Biochemist: The target is a bacterial transcriptional regulator of the MarR family, with this sequence: MGEEKDLLSGDYRALAEFRYQIRKFLRFSEEAARTAGLEPQQHQLLLAVKGLPEGARATIGEIADRLQIQHHSTVELVDRLEQHGYVNRKRSDRDKREVLIVLTPKSERILRELSVHHQELLLEHGTSLVTSLKKSMNAKDRGKKEKSAPAKLKSRAAAAQD

The binder is a nanobody that starts as: QVQLQESGGGLVQPGGSLRLSCAASGSIFRLSIVGWYRQAPGKQRELVAAIIGATAANYADSVKGRFTISRDNAKNTVYLQMNSLKPEDTAVYYCTAFTFLSAGFYWGQGTQVTVSS

Here is the predicted structure of the unmutated complex.
Amino acid sequence: MGEEKDLLSGDYRALAEFRYQIRKFLRFSEEAARTAGLEPQQHQLLLAVKGLPEGARATIGEIADRLQIQHHSTVELVDRLEQHGYVNRKRSDRDKREVLIVLTPKSERILRELSVHHQELLLEHGTSLVTSLKKSMNAKDRGKKEKSAPAKLKSRAAAAQD
Amino acid sequence: QVQLQESGGGLVQPGGSLRLSCAASGSIFRLSIVGWYRQAPGKQRELVAAIIGATAANYADSVKGRFTISRDNAKNTVYLQMNSLKPEDTAVYYCTAFTFLSAGFYWGQGTQVTVSS
């Protein structure tokens, strides 16, 4: 613990690599959403609604919290999604002042196709993201027991055709 | 590393049809977002169609209902069926792939489509 005030070069590399892997995934996910005819935030709204924990209710407030955006921005997203037939507003039987956002069959189909594709992507390429996170969390342990650099993060070499 | 090779371009009369093919090399084709862009002389390159998965496709408004994109992952090939061609469709058509590994676009060399009587 005496050396914890100074970060090693490997610590910076692990932190940087973790951010790089996140950016790659997010950039790909955004292009996938656009290809399916959705703005990235619309895709994330549909996923947030579908992926709510059991017992959670898909109110505008809950969705805004899950997306980490303002309430009024969530209203605008829902309005556009409803206009295009991706969601409906439904009054709650429990509390008639409460409006729930419900996916339509149209949006469920699109969300399923995107989600299956993303899952396959993570199965094939997600190890780099997991490894970079673990290295970022355990950098001190890596410095104590140097044996080999983990993870061949070779994705940049394979992609250097642009 | 992804390499893309277009084929199927040529000269066609208005109202005619063409089918463009794009053969991809490399192991990442199945999971890539693939598509077609075009560029007419003096114009900006524009999206024509793109596809992810089996059926999630997006089309430029100018080609909706006339063009169909499809892919065959077993052959590492993407297709563009172009029907009811108009002189305005004249352009160099580029095959593209957006890959996870690079988080970027790969481009083919392009194939010329000319619609003229």

Where does it sit?

Structural biologist: On a helical surface spanning target residues K24 to A36 and I110 to H125, with each chain numbered sequentially rather than by an antibody scheme. All the structures and binding outcomes here are computed predictions, not measurements.

Biochemist: The first candidate is F100->W in the binder's CDR3. F100 lies against target K24, F25, F28, L121 and H125. What is the consequence for binding?

Structural biologist: Essentially unaltered binding is predicted, so the parent sequence, our best so far, stays. Tryptophan keeps those contacts and adds target L122 and G126. There seems to be room for a larger ring, but little reward.

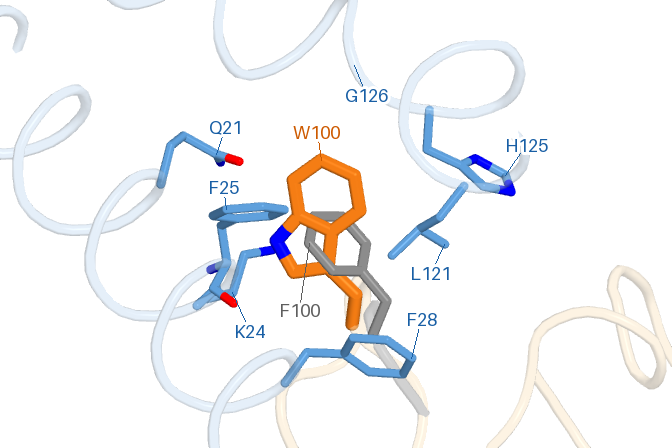
F100->W near target F25, F28, L121 and H125, with the old side chain gray, the new one orange and target residues blue. Here and below, any dashes link polar atoms that lie close in one sampled model; the text follows the consensus of the predictions, so the two can differ.

Biochemist: Next come I33->K, I51->N, T55->N and A57->L. I33 rests on target F28, E31, A32 and T35, T55 hydrogen-bonds to target E113, and the other two graze T35. Good idea or bad?

Structural biologist: Bad idea; predicted binding drops sharply, and no reliable pose emerges. Burying lysine's charge in a largely nonpolar patch may be costly, though no mutation is isolated.

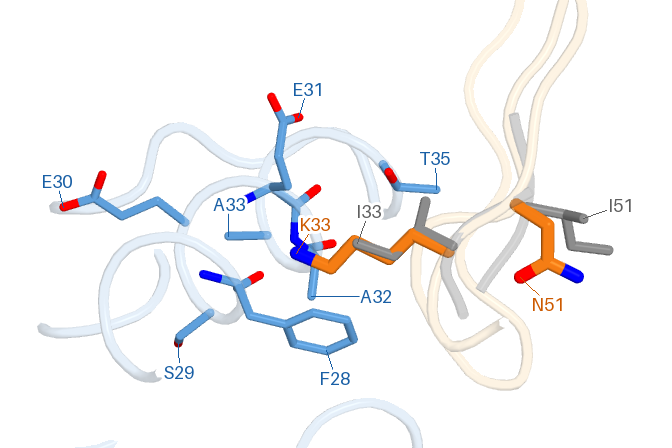
I33->K and I51->N, overlaid on the earlier pose, near target F28, E31, A32 and T35.

Biochemist: How would you describe R30->S, L31->G, N58->R and A103->D? R30 forms salt bridges with target E120 and E124, and L31 touches target L121 and E124. L31, N58 and A103 make backbone hydrogen bonds with target H117, T35 and R27, respectively.

Structural biologist: Strongly negative, the prediction says. The binder's placement is uncertain, but losing both arginine's charge and leucine's nonpolar surface could weaken CDR1's hold.

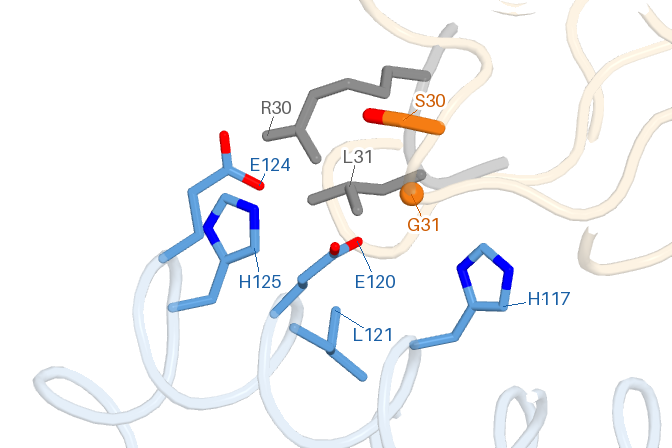
L31->G and R30->S beside target H117, E120, L121 and E124.

Biochemist: Summarise I52->K, A54->K, N58->Y and L101->Y. I52 meets target A32, T35 and H117. The others make backbone hydrogen bonds with target E113, T35 and K24, respectively, and L101 also touches target H125.

Structural biologist: Greatly reduced predicted binding, with no dependable arrangement. Lysine might look attractive near an acidic residue, but at position 52 it may put a long, charged chain where compact packing is needed.

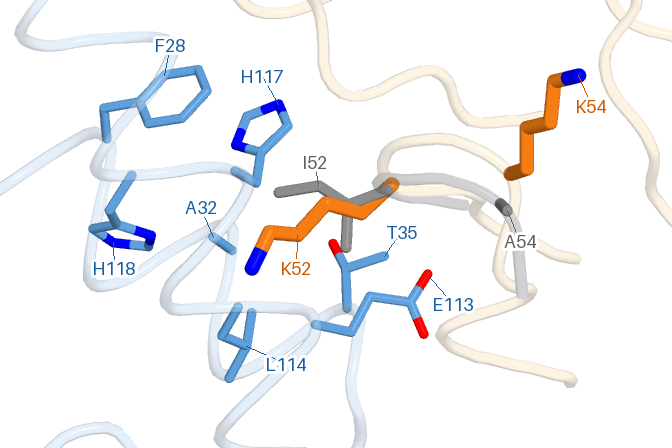
I52->K and A54->K, superimposed on the earlier pose, near target A32, T35, E113 and H117.

Biochemist: Is R30->Y with L101->Y a good idea? They replace the binder's partners for target E120 and E124, and for K24 and H125.

Structural biologist: A bad one; modelled binding falls, and the pose is unresolved. Tyrosine can donate a hydrogen bond but cannot replace a positive charge, which may explain part of the loss.

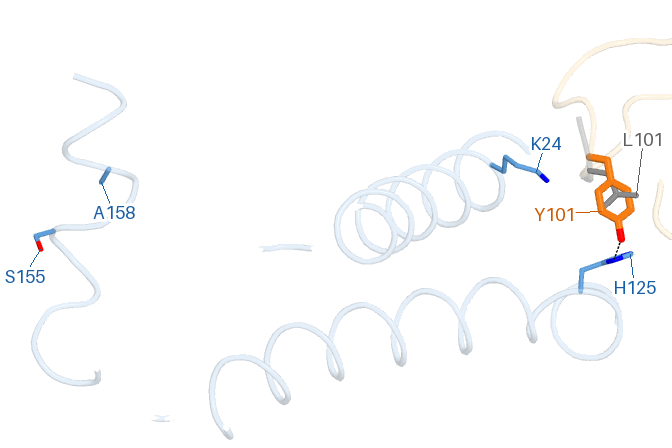
L101->Y with target K24 and H125.

Biochemist: What about R30->Y, L31->S, I33->V and I51->L? On the target, R30 pairs with the glutamates, L31 meets H117, L121 and E124, I33 covers the patch around F28, and I51 skims T35.

Structural biologist: Very negative, most likely, with no trustworthy complex predicted. Besides removing the charge, this shortens two packing side chains, so several losses may add up.

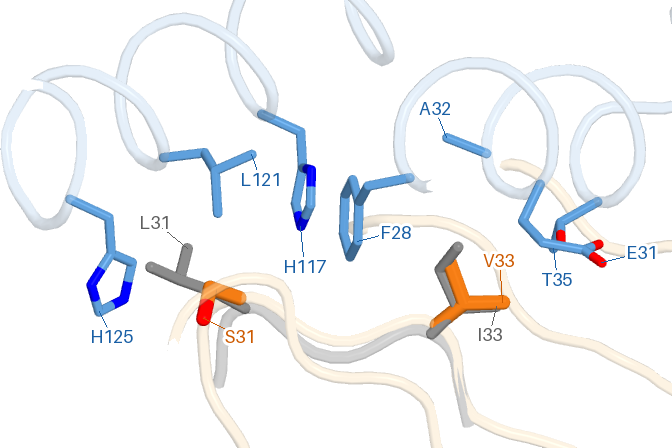
I33->V and L31->S, placed on the earlier pose, near target F28, A32, H117 and L121.

Biochemist: What does R30->F do alone, replacing the arginine that bridges to target E120 and E124?

Structural biologist: It reduces predicted binding and leaves the pose uncertain. This single mutation shows that position 30 matters in its own right, probably because a neutral ring cannot pair with those carboxylates.

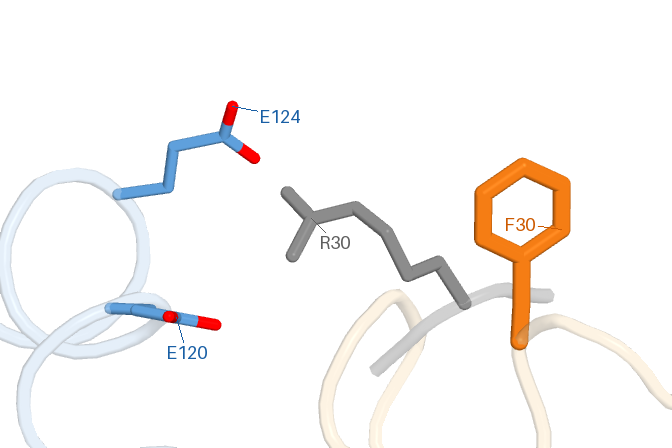
R30->F beside target E120 and E124.

Biochemist: Now I33->Y, N58->T, L101->Y and G104->N. On the target, I33 sits by F28 and A32, N58 bonds to T35, L101 meets K24 and H125, and G104 brushes R27. Good or bad?

Structural biologist: Bad; expected binding drops steeply, and the binder finds no convincing position. Tyrosine may be too bulky at position 33, but the other mutations could contribute.

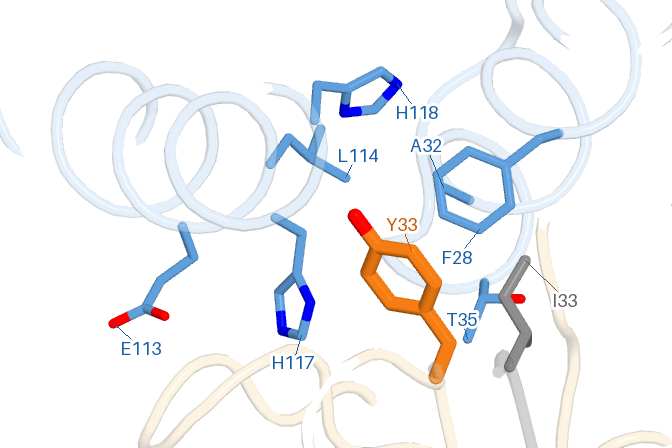
I33->Y among target F28, A32, T35 and H117.

Biochemist: How would you describe A56->L? This CDR2 alanine touches target A36 and E113, with a backbone hydrogen bond to the latter.

Structural biologist: Positive, by the prediction, and it joins the parent sequence. Leucine still touches both and reaches target L114. Its backbone bond drops out, as does the one between binder N58 and target T35, so better filling of a nonpolar space apparently outweighs those losses.

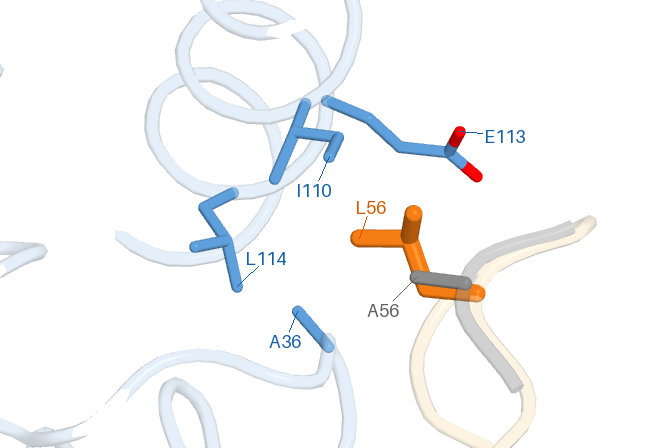
A56->L with target A36, I110, E113 and L114.

Biochemist: On that parent, summarise I52->V with F98->K. I52 now contacts target F28, A32, T35 and H117, while F98 lies against target R27, F28 and E31.

Structural biologist: Enhanced predicted binding, so both carry forward. Valine keeps all but the F28 contact. Lysine touches target F28 and forms a salt bridge with E31, which may outweigh sitting near the like-charged R27, though the credit cannot be divided.

Elsewhere, binder I28 gains contact with target E124 as R30 loses its bridge there, and binder F100 and S102 replace A103 in backbone bonding to target R27.

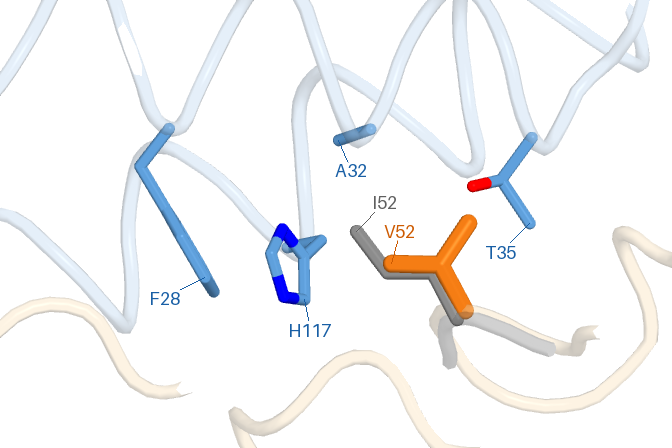
I52->V with target F28, A32, T35 and H117.

Biochemist: L31->I with T99->H: good idea or bad? L31 bonds through its backbone to target H117 and touches E120, L121 and E124. T99 only grazes target R27 and F28.

Structural biologist: Bad idea; computed binding drops. Isoleucine keeps leucine's contacts, and histidine just brushes target F28 and H125. However, binder K98 loses its salt bridge, F100 its bond to target R27, and A103 its packing there, suggesting a disturbed CDR3.

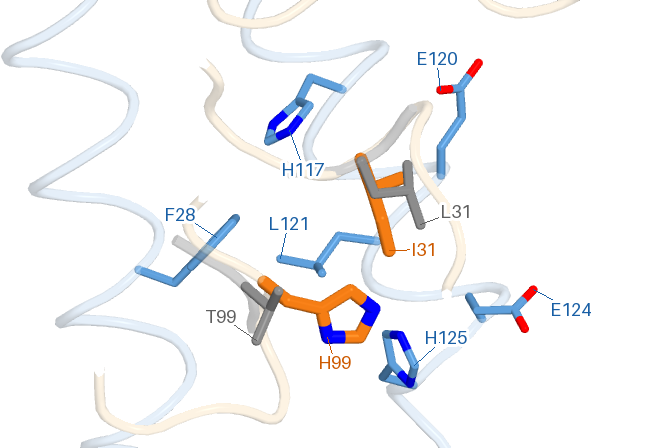
L31->I and T99->H near target F28, H117, L121 and H125.

Biochemist: What is the impact of N58->T, where the asparagine rests against target T35?

Structural biologist: Negligible in the prediction, so the parent sequence keeps asparagine. Threonine touches the same residue, and one small polar side chain seems to serve as well as the other.

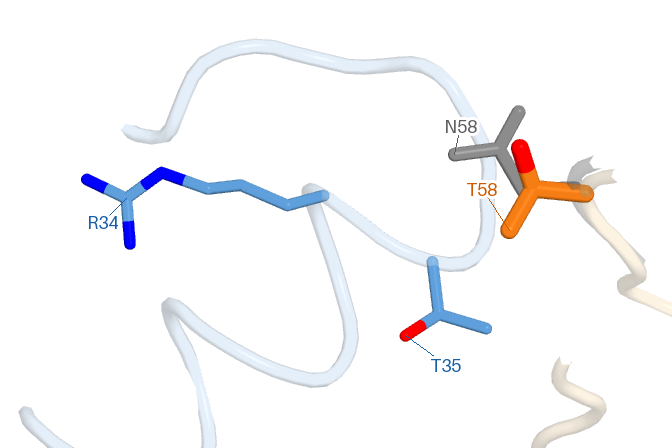
N58->T beside target R34 and T35.

Biochemist: Summarise G53->F with L101->I. G53 scarcely reaches target E113 and H117, and L101 leans on target H125.

Structural biologist: Reduced binding is predicted. Phenylalanine spreads over target E113, V116, H117 and E120, and isoleucine still meets H125. Yet target R27 loses its bonds with binder F100 and S102 and its packing with A103. New contact in one loop may come at another's expense.

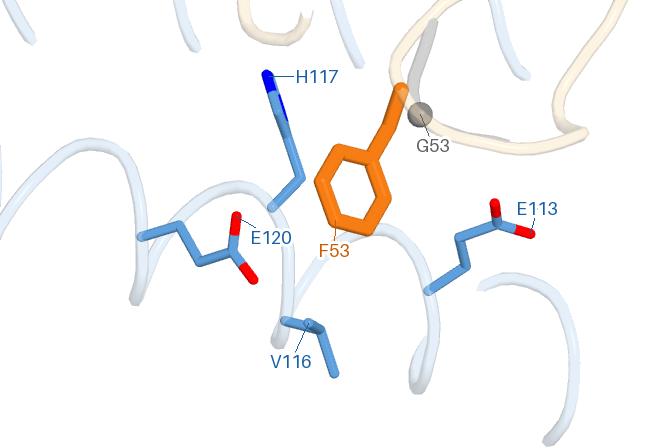
G53->F with target E113, V116, H117 and E120.

Biochemist: Are L31->K, V52->L, A57->G and F100->L a good idea? On the target, L31 lies between H117 and E124, V52 meets A32, T35 and H117, A57 skims T35, and F100 fills the patch around F25 and F28.

Structural biologist: No; predicted affinity falls a long way. K31 gains a salt bridge to target E124 but gives up leucine's other partners. L52 loses target T35, and L100 loses F25, F28 and the bond to R27. Binder R30 and A54 also lose polar links, despite gains at N58 and F105. The lost nonpolar packing plausibly matters more than the new bridge.

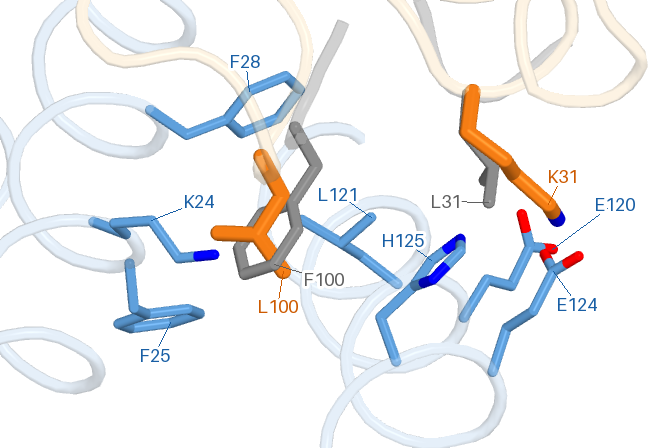
F100->L and L31->K near target F25, F28, L121 and E124.

Biochemist: How would you describe I33->R with V52->H? Both existing side chains sit against target A32 and T35.

Structural biologist: Strongly negative, most likely, and no clear binding mode is predicted. Larger polar groups probably fit poorly where the binder approaches the helix so closely, even with target E31 nearby to attract arginine.

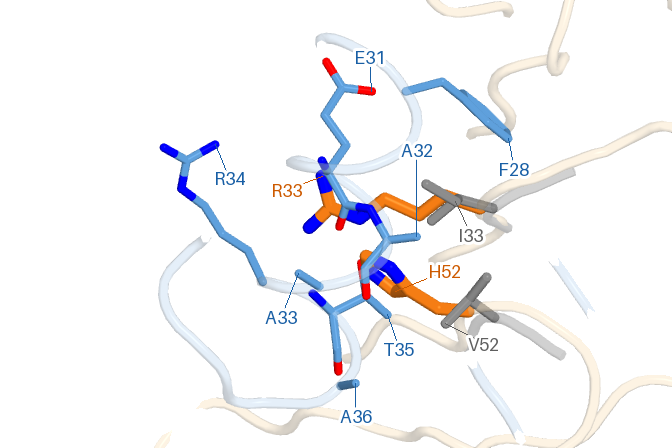
V52->H and I33->R, overlaid on the earlier pose, near target F28, E31, A32 and T35.

Biochemist: What follows from L31->P with L101->F? L31 has its backbone bond to target H117 and contacts around L121, and L101 touches target H125.

Structural biologist: Much weaker modelled binding. Phenylalanine keeps H125, but proline retains only L121. Binder A54 and T55 lose backbone bonds to target E113, and I28 leaves target E124, although N58 gains a bond to target T35. Proline lacks an amide hydrogen and restricts the backbone, so it may distort CDR1.

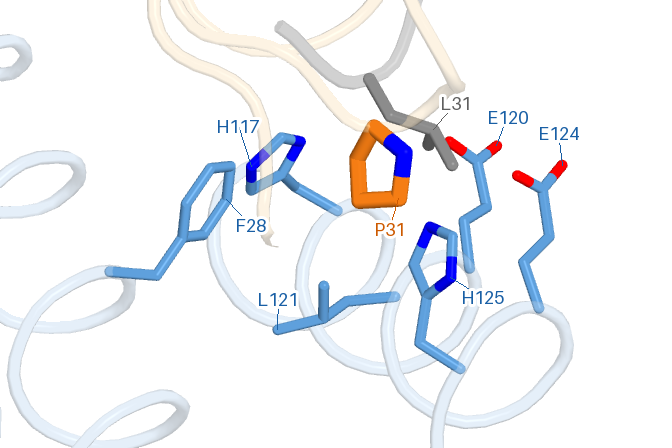
L31->P with target H117, E120, L121 and E124.

Biochemist: Take I28->N, V34->L, N58->T and A103->V. I28 touches target E124, V34 has no steady target contact, and N58 and A103 meet target T35 and R27. Good idea or bad?

Structural biologist: Good idea; predicted affinity rises, and all four are kept. T58 restores the backbone-to-backbone bond with target T35, and V103 rests on R27. N28 now just grazes E124, L34 still has no steady partner, and binder S102 loses its bond to R27. Since N58->T alone changes little, the other mutations or the combination presumably matter, but the contacts do not clearly explain the gain.

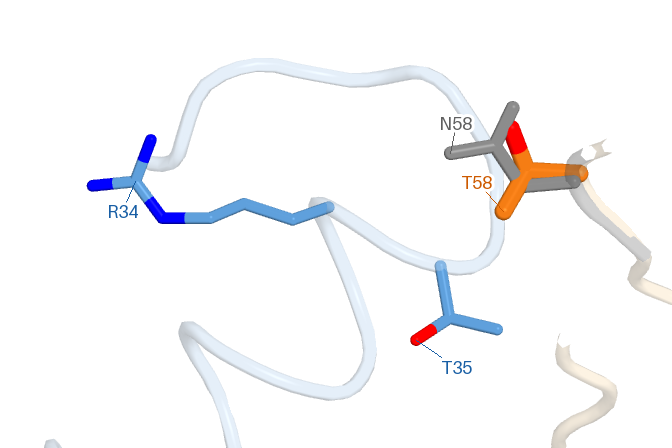
N58->T near target R34 and T35.

Biochemist: Which candidate is best overall?

Structural biologist: That one, which is predicted to bind far better than the start and has a confidently modelled interface. It carries I28->N, V34->L, I52->V, A56->L, N58->T, F98->K and A103->V: QVQLQESGGGLVQPGGSLRLSCAASGSNFRLSILGWYRQAPGKQRELVAAIVGATLATYADSVKGRFTISRDNAKNTVYLQMNSLKPEDTAVYYCTAKTFLSVGFYWGQGTQVTVSS

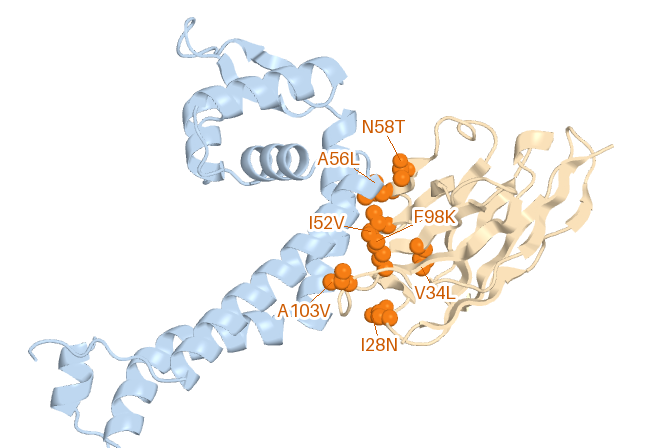
The final complex, with the target pale blue, the binder pale orange and side chains that differ from the start as orange spheres.

Biochemist: So what does this target want from a binder?

Structural biologist: The predictions favor well-fitted nonpolar side chains bordered by complementary charges. That means compact aliphatic residues at binder positions 33 and 52 against target A32 and T35, leucine at 31 against target L121, and leucine at 56 reaching target A36, I110 and L114. Position 100 suits an aromatic ring over target F25 and F28, with phenylalanine and tryptophan about equal.

Around that core, they favor binder R30 paired with target E120 and, alongside V52, binder K98 paired with target E31. The best design also has hydrogen bonds from CDR2 to target E113 and T35, from L31 to target H117, and from F100 to target R27.

The clearest thing to avoid is losing the charge at binder position 30. Combined mutations also argue, less directly, against bulky or charged residues at 33 and 52, replacing L31, shrinking F100, and adding contacts at the cost of CDR3's hold on target R27.